# Reshaping a nanobody against ribosomal protein bS16

Let's begin with the surface our nanobody covers on bS16, a small ribosomal subunit protein, here from Acidobacteriota. It takes in two helices that mix lysines with hydrophobic side chains, the loop between them, a strand, and both ends of the chain.

Here is the target: MLSIRLARNGAKKRPFYHIVVSENDRIPTGRAIEILGFVNPIATNGETVRIDGEKAKAWIAKGAQPSKTVLELFKKNAIL

And here is the starting nanobody, numbered sequentially along the chain rather than by an antibody scheme: QVQLQESGGGLVQPGGSLRLSCAASGSITSNNTTGWYRQTPGNQRELVATIFEDDFAFYADSLKGRFTISRENAENTVYLQMNSLKPEDTAIYYCKYHDEDDDGRMTEYWGQGTQVTVSS

Structure prediction before any mutation:
Amino acid sequence: MLSIRLARNGAKKRPFYHIVVSENDRIPTGRAIEILGFVNPIATNGETVRIDGEKAKAWIAKGAQPSKTVLELFKKNAIL
Amino acid sequence: QVQLQESGGGLVQPGGSLRLSCAASGSITSNNTTGWYRQTPGNQRELVATIFEDDFAFYADSLKGRFTISRENAENTVYLQMNSLKPEDTAIYYCKYHDEDDDGRMTEYWGQGTQVTVSS
Repeated sequence: MLSIRLARNGAKKRPFYHIVVSENDRIPTGRAIEILGFVNPIATNGETVRIDGEKAKAWIAKGAQPSKTVLELFKKNAIL
Repeated sequence: QVQLQESGGGLVQPGGSLRLSCAASGSITSNNTTGWYRQTPGNQRELVATIFEDDFAFYADSLKGRFTISRENAENTVYLQMNSLKPEDTAIYYCKYHDEDDDGRMTEYWGQGTQVTVSS
């Protein structure tokens, strides 16, 4: 199953997420096919979200299923 | 387990219309996503349209606004209205049902496919 999920990186009190394409039916660790961007919830002087929208839409068109969290993120950021 | 019954395919002249139906039964969840894919011989399945649990719809760019996906929750049925059909729309159309549980586990089910043929 081809999916798009958030993969948590960063420290326990410093959350940071990559938006990843993977073939796992669970939350991926270390086996991304591609990274589409990031979410940095604690950014103060930089981007809190970066999404490659054209790549994201291309993967969805290939059958990648965004998780509920990623779907909401894509809608909130006008990707979908 | 989820069972999918596709219907509505057939032979139609160019410029005509068809409405495909995908009726889902079994262990249906309220947070499902259902989509239509199509496949021609020798090619991979390609997305046609997906409707998410909140009825938000996503379409492949190649359709140019000719197709509309919709959902009837009372009957657990998703429709694909296909208008202005062209010979290149000839394909087997597959329904895909997908859900995600509270633990983030994703599952998917496919229908058996329905043939759509657009020919004069």

Every structure you meet here is computed, and so is every gain, loss or tie; nothing is measured. Each step alters the working design, the best so far, and is compared with it.

## Step 1: F58L/G104R

We open with F58L/G104R. In the binder's CDR2, F58 rests against the target's K57, I60 and L80; in CDR3, G104 hydrogen-bonds through its backbone to the target's R5.

The predicted outcome is a less stable complex, so we keep the starting design. No reliable pose emerges. Leucine may cover too little surface, or arginine may fit poorly near R5; we cannot separate the two.

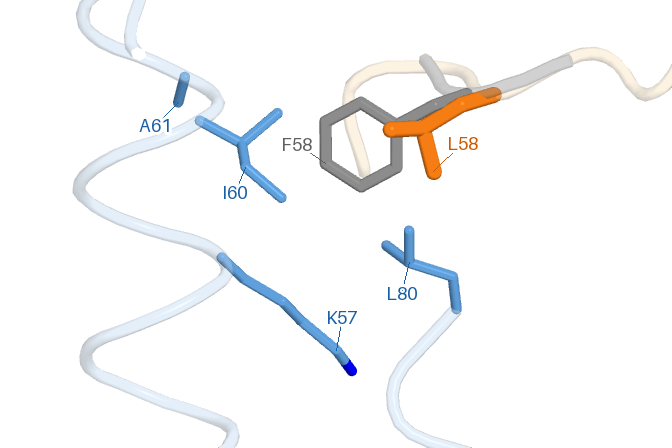
F58L beside the target's K57, I60, A61 and L80, with the old side chain gray, the new one orange and target residues blue. In every panel, a dashed line is a polar contact in that particular model; only those that persist from model to model count as bonds in the text.

## Step 2: D54T/G104V

Next, D54T/G104V replaces that same glycine along with CDR2's D54, which forms a salt bridge with the target's K75 but also lies near its negative E72.

After these changes, the binder is expected to lose affinity, and we set them aside. The model cannot place it confidently. Branched valine may restrict a backbone that needs glycine's freedom, though threonine could contribute.

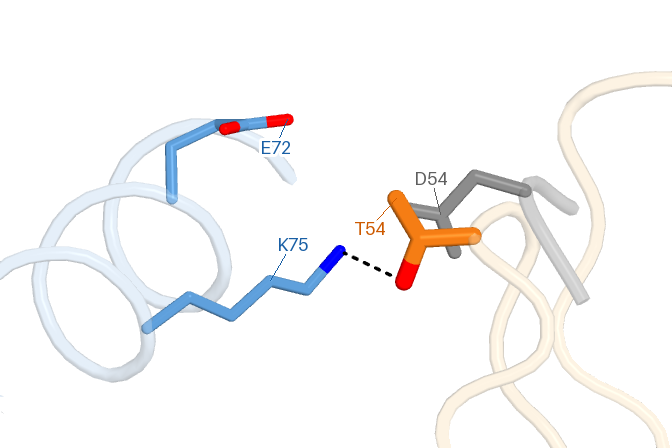
D54T with the target's E72 and K75.

## Step 3: F56Q

Now take F56Q, in CDR2, where the phenylalanine lies against the target's K75 and L80.

The computed verdict is neutral, and the working design stays. Glutamine keeps K75 and lets go of L80, which the binder's F52 picks up. That handover may explain why the ring is dispensable.

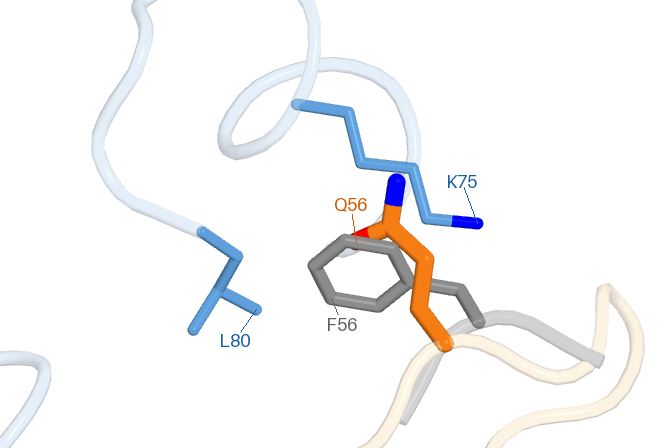
F56Q with the target's K75 and L80.

## Step 4: F52I/F56Y

F52I/F56Y changes two CDR2 rings: F52, which touches the target's L71, and F56, on K75 and L80.

Predicted affinity stays about the same, so neither is adopted. I52 reaches P66 as well as L71, and Y56 keeps both partners. Elsewhere, the binder's T33 gains a hydrogen bond to the target's Q65, while framework contacts with G63 and I60 drop away. Gains and losses seem to balance.

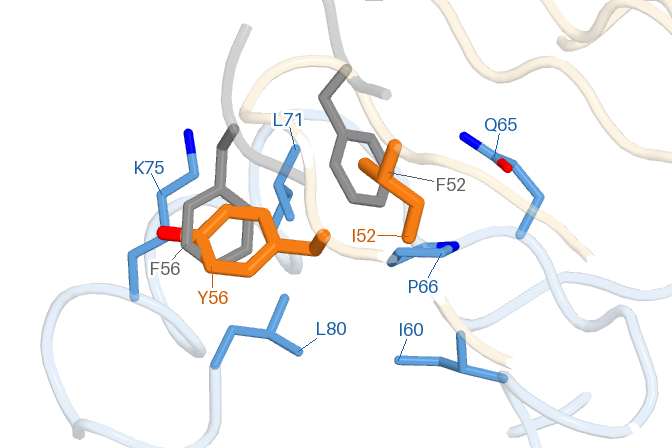
F52I/F56Y among the target's I60, Q65, P66, L71, K75 and L80.

## Step 5: F56Y

Here is F56Y alone, adding a hydroxyl to the ring that meets the target's K75 and L80.

My read of the prediction is probably no real difference, and we keep phenylalanine. Tyrosine holds only L80, which the binder's F52 also reaches. This position appears to tolerate a polar group.

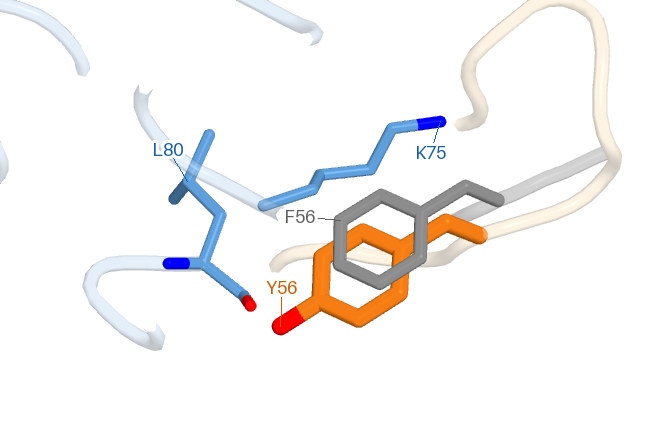
F56Y with the target's K75 and L80.

## Step 6: E100Q/M106Y

With E100Q/M106Y we move to CDR3. E100 sits against the target's S67 and K68, with backbone-mediated hydrogen bonds to K68; M106 lies across M1, S3 and R5.

Per the model, the pair probably impairs recognition, so we drop it. There is no trustworthy pose. Removing a negative charge beside a lysine could hurt, as could exchanging flexible methionine for a bulky ring.

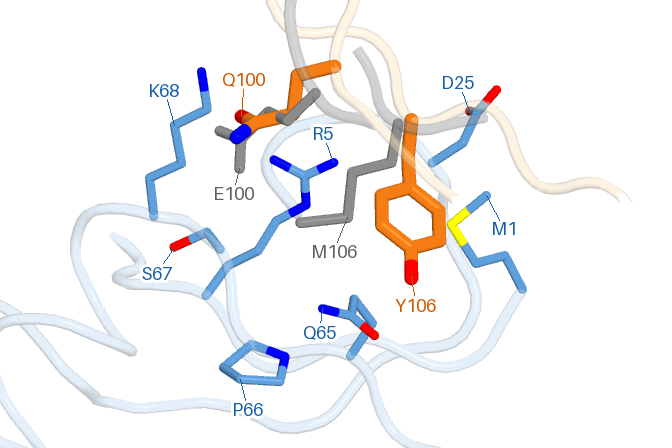
E100Q/M106Y laid onto the earlier design's pose, with the target's M1, R5, D25, Q65 to S67, and K68.

## Step 7: N31Q/E100W

N31Q/E100W alters two neighbors of the target's K68: CDR1's N31, which only grazes it, and the hydrogen-bonded E100.

The outcome is a predicted destabilization, and the working design stands. Again the pose is uncertain. I suspect the lost glutamate, because N31 touches so little, but that is an inference.

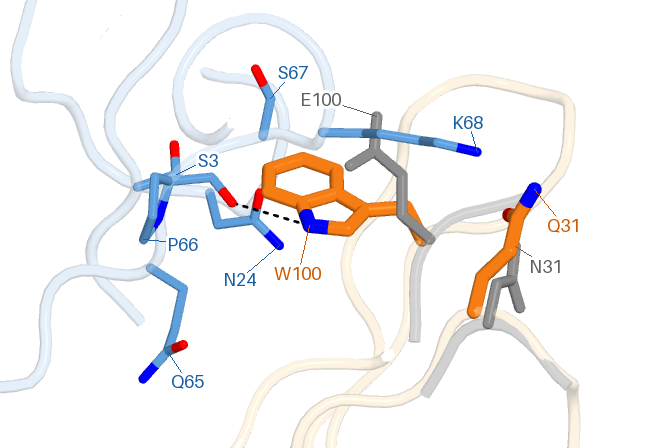
N31Q/E100W with the target's S3, N24, Q65, P66, S67 and K68.

## Step 8: F56Y/G104L

F56Y/G104L combines the tyrosine at the target's K75 and L80 with a replacement for the glycine bonded to R5.

This binder is expected to show lower affinity, and we leave it behind. It has no dependable pose. Since F56Y alone is neutral, G104L is the likely cause. All three replacements of this glycine fit the idea that the loop needs its flexibility or small size.

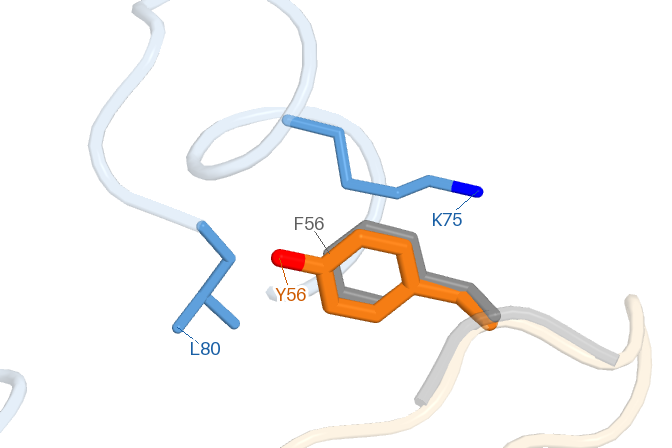
F56Y with the target's K75 and L80.

## Step 9: R105K

Next door is R105K. This CDR3 arginine sits close to a like charge, the target's R26.

The modelled verdict is neutral, so arginine stays. Lysine settles against the target's D25, and the close approach to R26 disappears. That sounds helpful, but the contacts don't explain why it brings no gain.

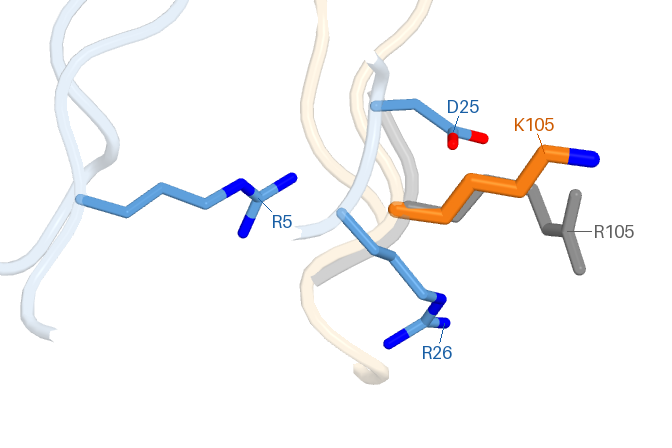
R105K with the target's R5, D25 and R26.

## Step 10: E53I

Back in CDR2, E53I replaces a glutamate that just brushes the target's K68.

Predicted affinity goes up, and E53I enters the working design. Isoleucine packs against K68; the binder's T33 gains a hydrogen bond to Q65 and F52 reaches P66, although F56 loses K75. Remember that lysine has a long hydrocarbon stem, which may suit isoleucine better than a glutamate making little use of its charge.

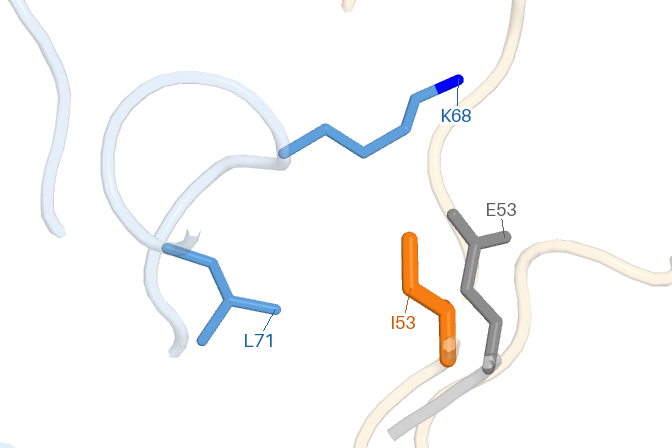
E53I with the target's K68 and L71.

## Step 11: D101P

Consider D101P, at a CDR3 aspartate that also has only a glancing contact with the target's K68.

I read the prediction as a probable large loss of affinity, and we keep aspartate. No convincing pose remains. So light a contact doesn't explain this; proline may distort the loop, since it restricts the backbone and removes its amide hydrogen.

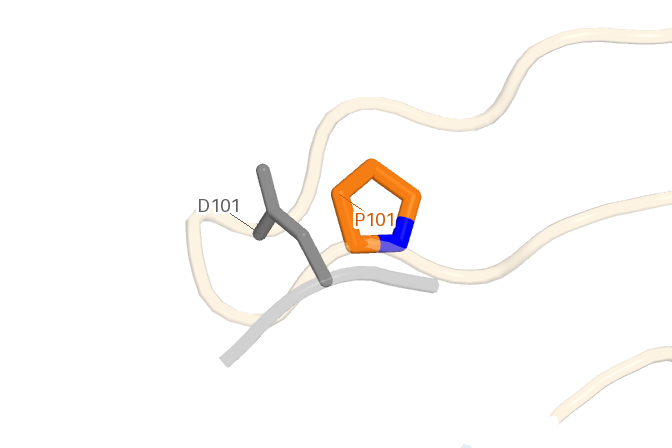
D101P, with no target residue close enough to be drawn.

## Step 12: F52H/E100N

F52H/E100N changes F52, now spanning the target's P66, L71 and L80, and E100, on S67 and K68.

According to the model, recognition is probably badly impaired, so we discard both. The binder cannot be positioned with confidence. Histidine is polar for that hydrophobic patch, and asparagine lacks glutamate's reach and charge; either could be responsible.

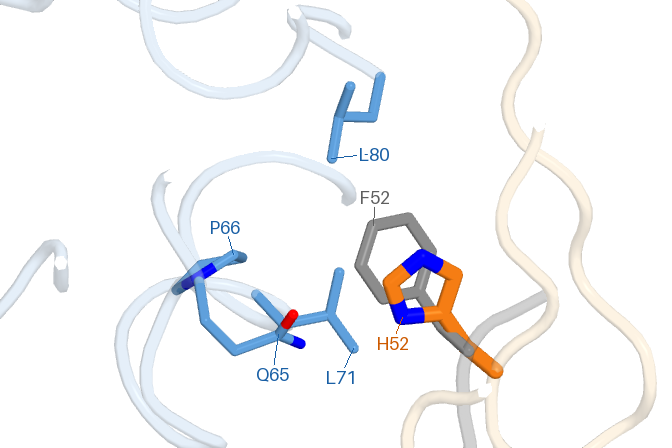
F52H laid onto the earlier design's pose, with the target's Q65, P66, L71 and L80.

## Step 13: E108G

E108G removes a side chain late in CDR3 that leans on the target's M1.

The computed outcome is a less stable complex, and E108 stays. Glycine makes no lasting contact, and the binder's K96 loses a hydrogen bond to the backbone of G63. New contacts, including a salt bridge from the binder's R105 to D25, apparently don't compensate. Glycine may also loosen the loop's base.

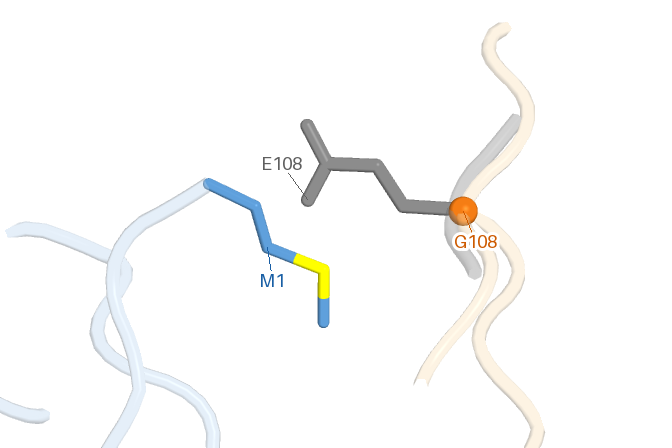
E108G with the target's M1.

## Step 14: F52Y/H98I

In F52Y/H98I, we alter the ring on the target's P66, L71 and L80, and a CDR3 histidine resting on Q65.

Afterward, expected affinity is on a par with the working design, which we retain. Y52 keeps P66 and L71 but gives up L80, while I98 touches both M1 and Q65. That extra packing may offset losses, including backbone hydrogen bonds to the target's A61 and R5.

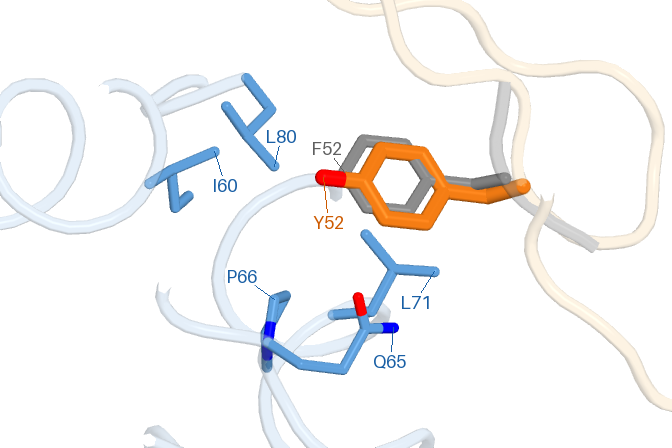
F52Y with the target's I60, Q65, P66, L71 and L80.

## Step 15: T33S/D54G

T33S/D54G shrinks two residues. CDR1's T33 packs against and hydrogen-bonds to the target's Q65, and D54 forms the salt bridge to K75.

The predicted verdict is favorable, and both changes carry forward. Serine keeps the hydrogen bond, while glycine has no stable contact. Notice that the salt bridge is expendable. Glycine may ease the CDR2 turn, but the contacts don't explain the gain, and neither change can claim it alone.

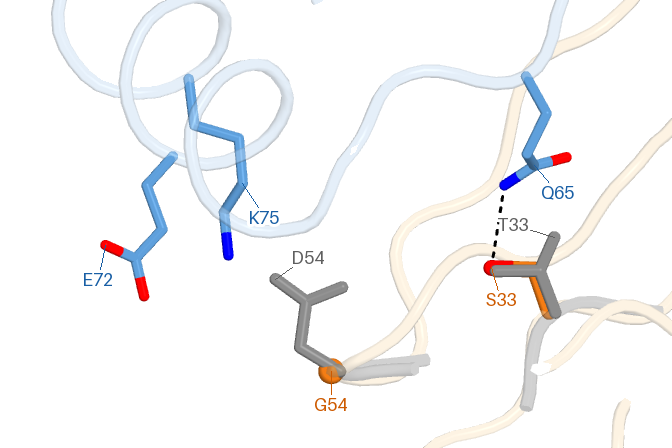
T33S/D54G with the target's Q65, E72 and K75.

## Step 16: N32L/K96N

Now N32L/K96N. CDR1's N32 has no consistent contact, and CDR3's K96 only skims the target's G63 and Q65.

Predicted affinity rises, and both join the working design. L32 nestles against Q65, K68 and L71, and the binder's F56 also reaches L71; N96 makes no steady contact. Two CDR3 backbone hydrogen bonds, to K68 and R5, disappear. Leucine's packing is the plausible benefit, though removing a positive charge near this lysine-rich face could help too.

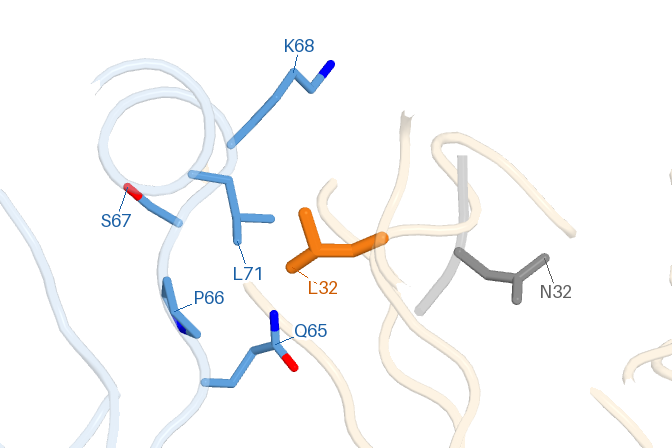
N32L with the target's Q65, P66, S67, K68 and L71.

## Step 17: F56K

F56K puts a charge in place of a ring now touching the target's L71, K75 and L80.

Here I read the model as showing probably no real difference, so F56 stays. Lysine retains only L80, and the binder's G104 regains its bond to R5. As with glutamine and tyrosine, this position seems forgiving.

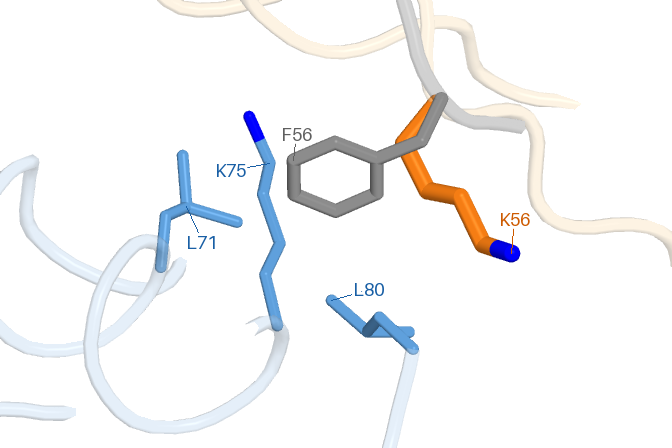
F56K with the target's L71, K75 and L80.

## Step 18: L32Y/I53P

L32Y/I53P revisits L32, against the target's Q65, K68 and L71, and I53, now only lightly touching L71.

The model suggests that recognition probably suffers, and we keep leucine and isoleucine. Y32 hydrogen-bonds to the backbone of P66 and K68 but leaves Q65 and L71, while P53 packs against L71. The binder also loses contacts from F52 to L80 and M106 to R5, and E100's hydrogen bond to K68. Either the larger ring or the rigid proline may shift the fit.

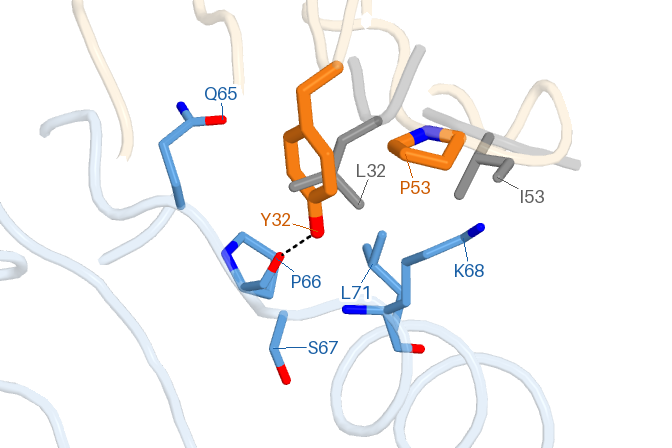
L32Y/I53P with the target's Q65, P66, S67, K68 and L71.

## Step 19: F52V/F58Y

F52V/F58Y changes F52, on the target's P66, L71 and L80, and F58, on K57, I60, A61 and L80.

The predicted outcome is a much less stable complex, so we keep both phenylalanines. No credible pose is found. Valine may be too short where isoleucine and tyrosine are tolerated, or the new hydroxyl at 58 may fit badly.

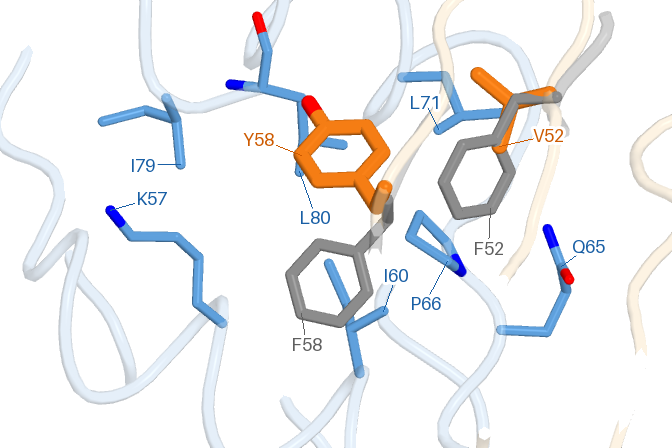
F52V/F58Y laid onto the earlier design's pose, with the target's K57, I60, Q65, P66, L71, I79 and L80.

## The resulting design

Our best design comes from step 16 and carries N32L/T33S/E53I/D54G/K96N. It is predicted to bind far better than the start, with moderate confidence in the interface.

Its sequence is: QVQLQESGGGLVQPGGSLRLSCAASGSITSNLSTGWYRQTPGNQRELVATIFIGDFAFYADSLKGRFTISRENAENTVYLQMNSLKPEDTAIYYCNYHDEDDDGRMTEYWGQGTQVTVSS

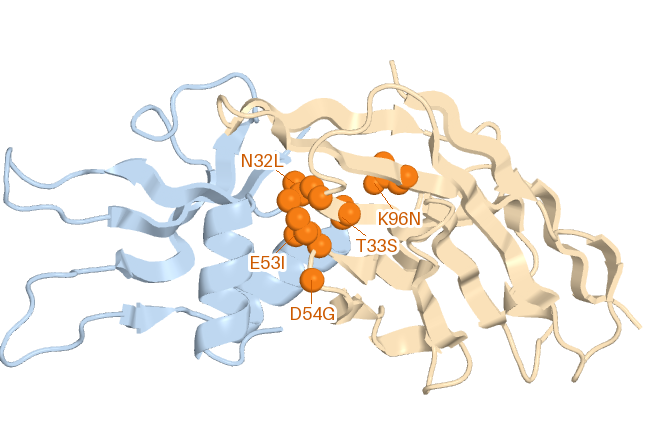
The whole final complex, with the target pale blue, the binder pale orange and side chains that differ from the start as orange spheres.

## What this target wants

The predictions favor hydrophobic cover for the target's I60, P66, L71 and L80 and the stem of K68. On the binder, that means leucine at 32, a sizeable, largely nonpolar residue at 52 and phenylalanine at 58, supported by isoleucine at 53. Position 56 accepts polar or charged residues, and 54 needs no salt bridge.

They also favor a small hydroxyl at binder position 33 for the target's Q65, glutamate at 100 beside K68, methionine at 106 across S3 and R5, and E108 against M1. The evidence for 32, 33, 58, 100 and 106 comes only from paired changes, so hold it loosely.

What the predictions discourage most consistently is disturbing the middle and end of CDR3: avoid proline at 101, bulky replacements for G104 and glycine at 108. Even residues that hardly touch this target may hold the loop in the shape it needs.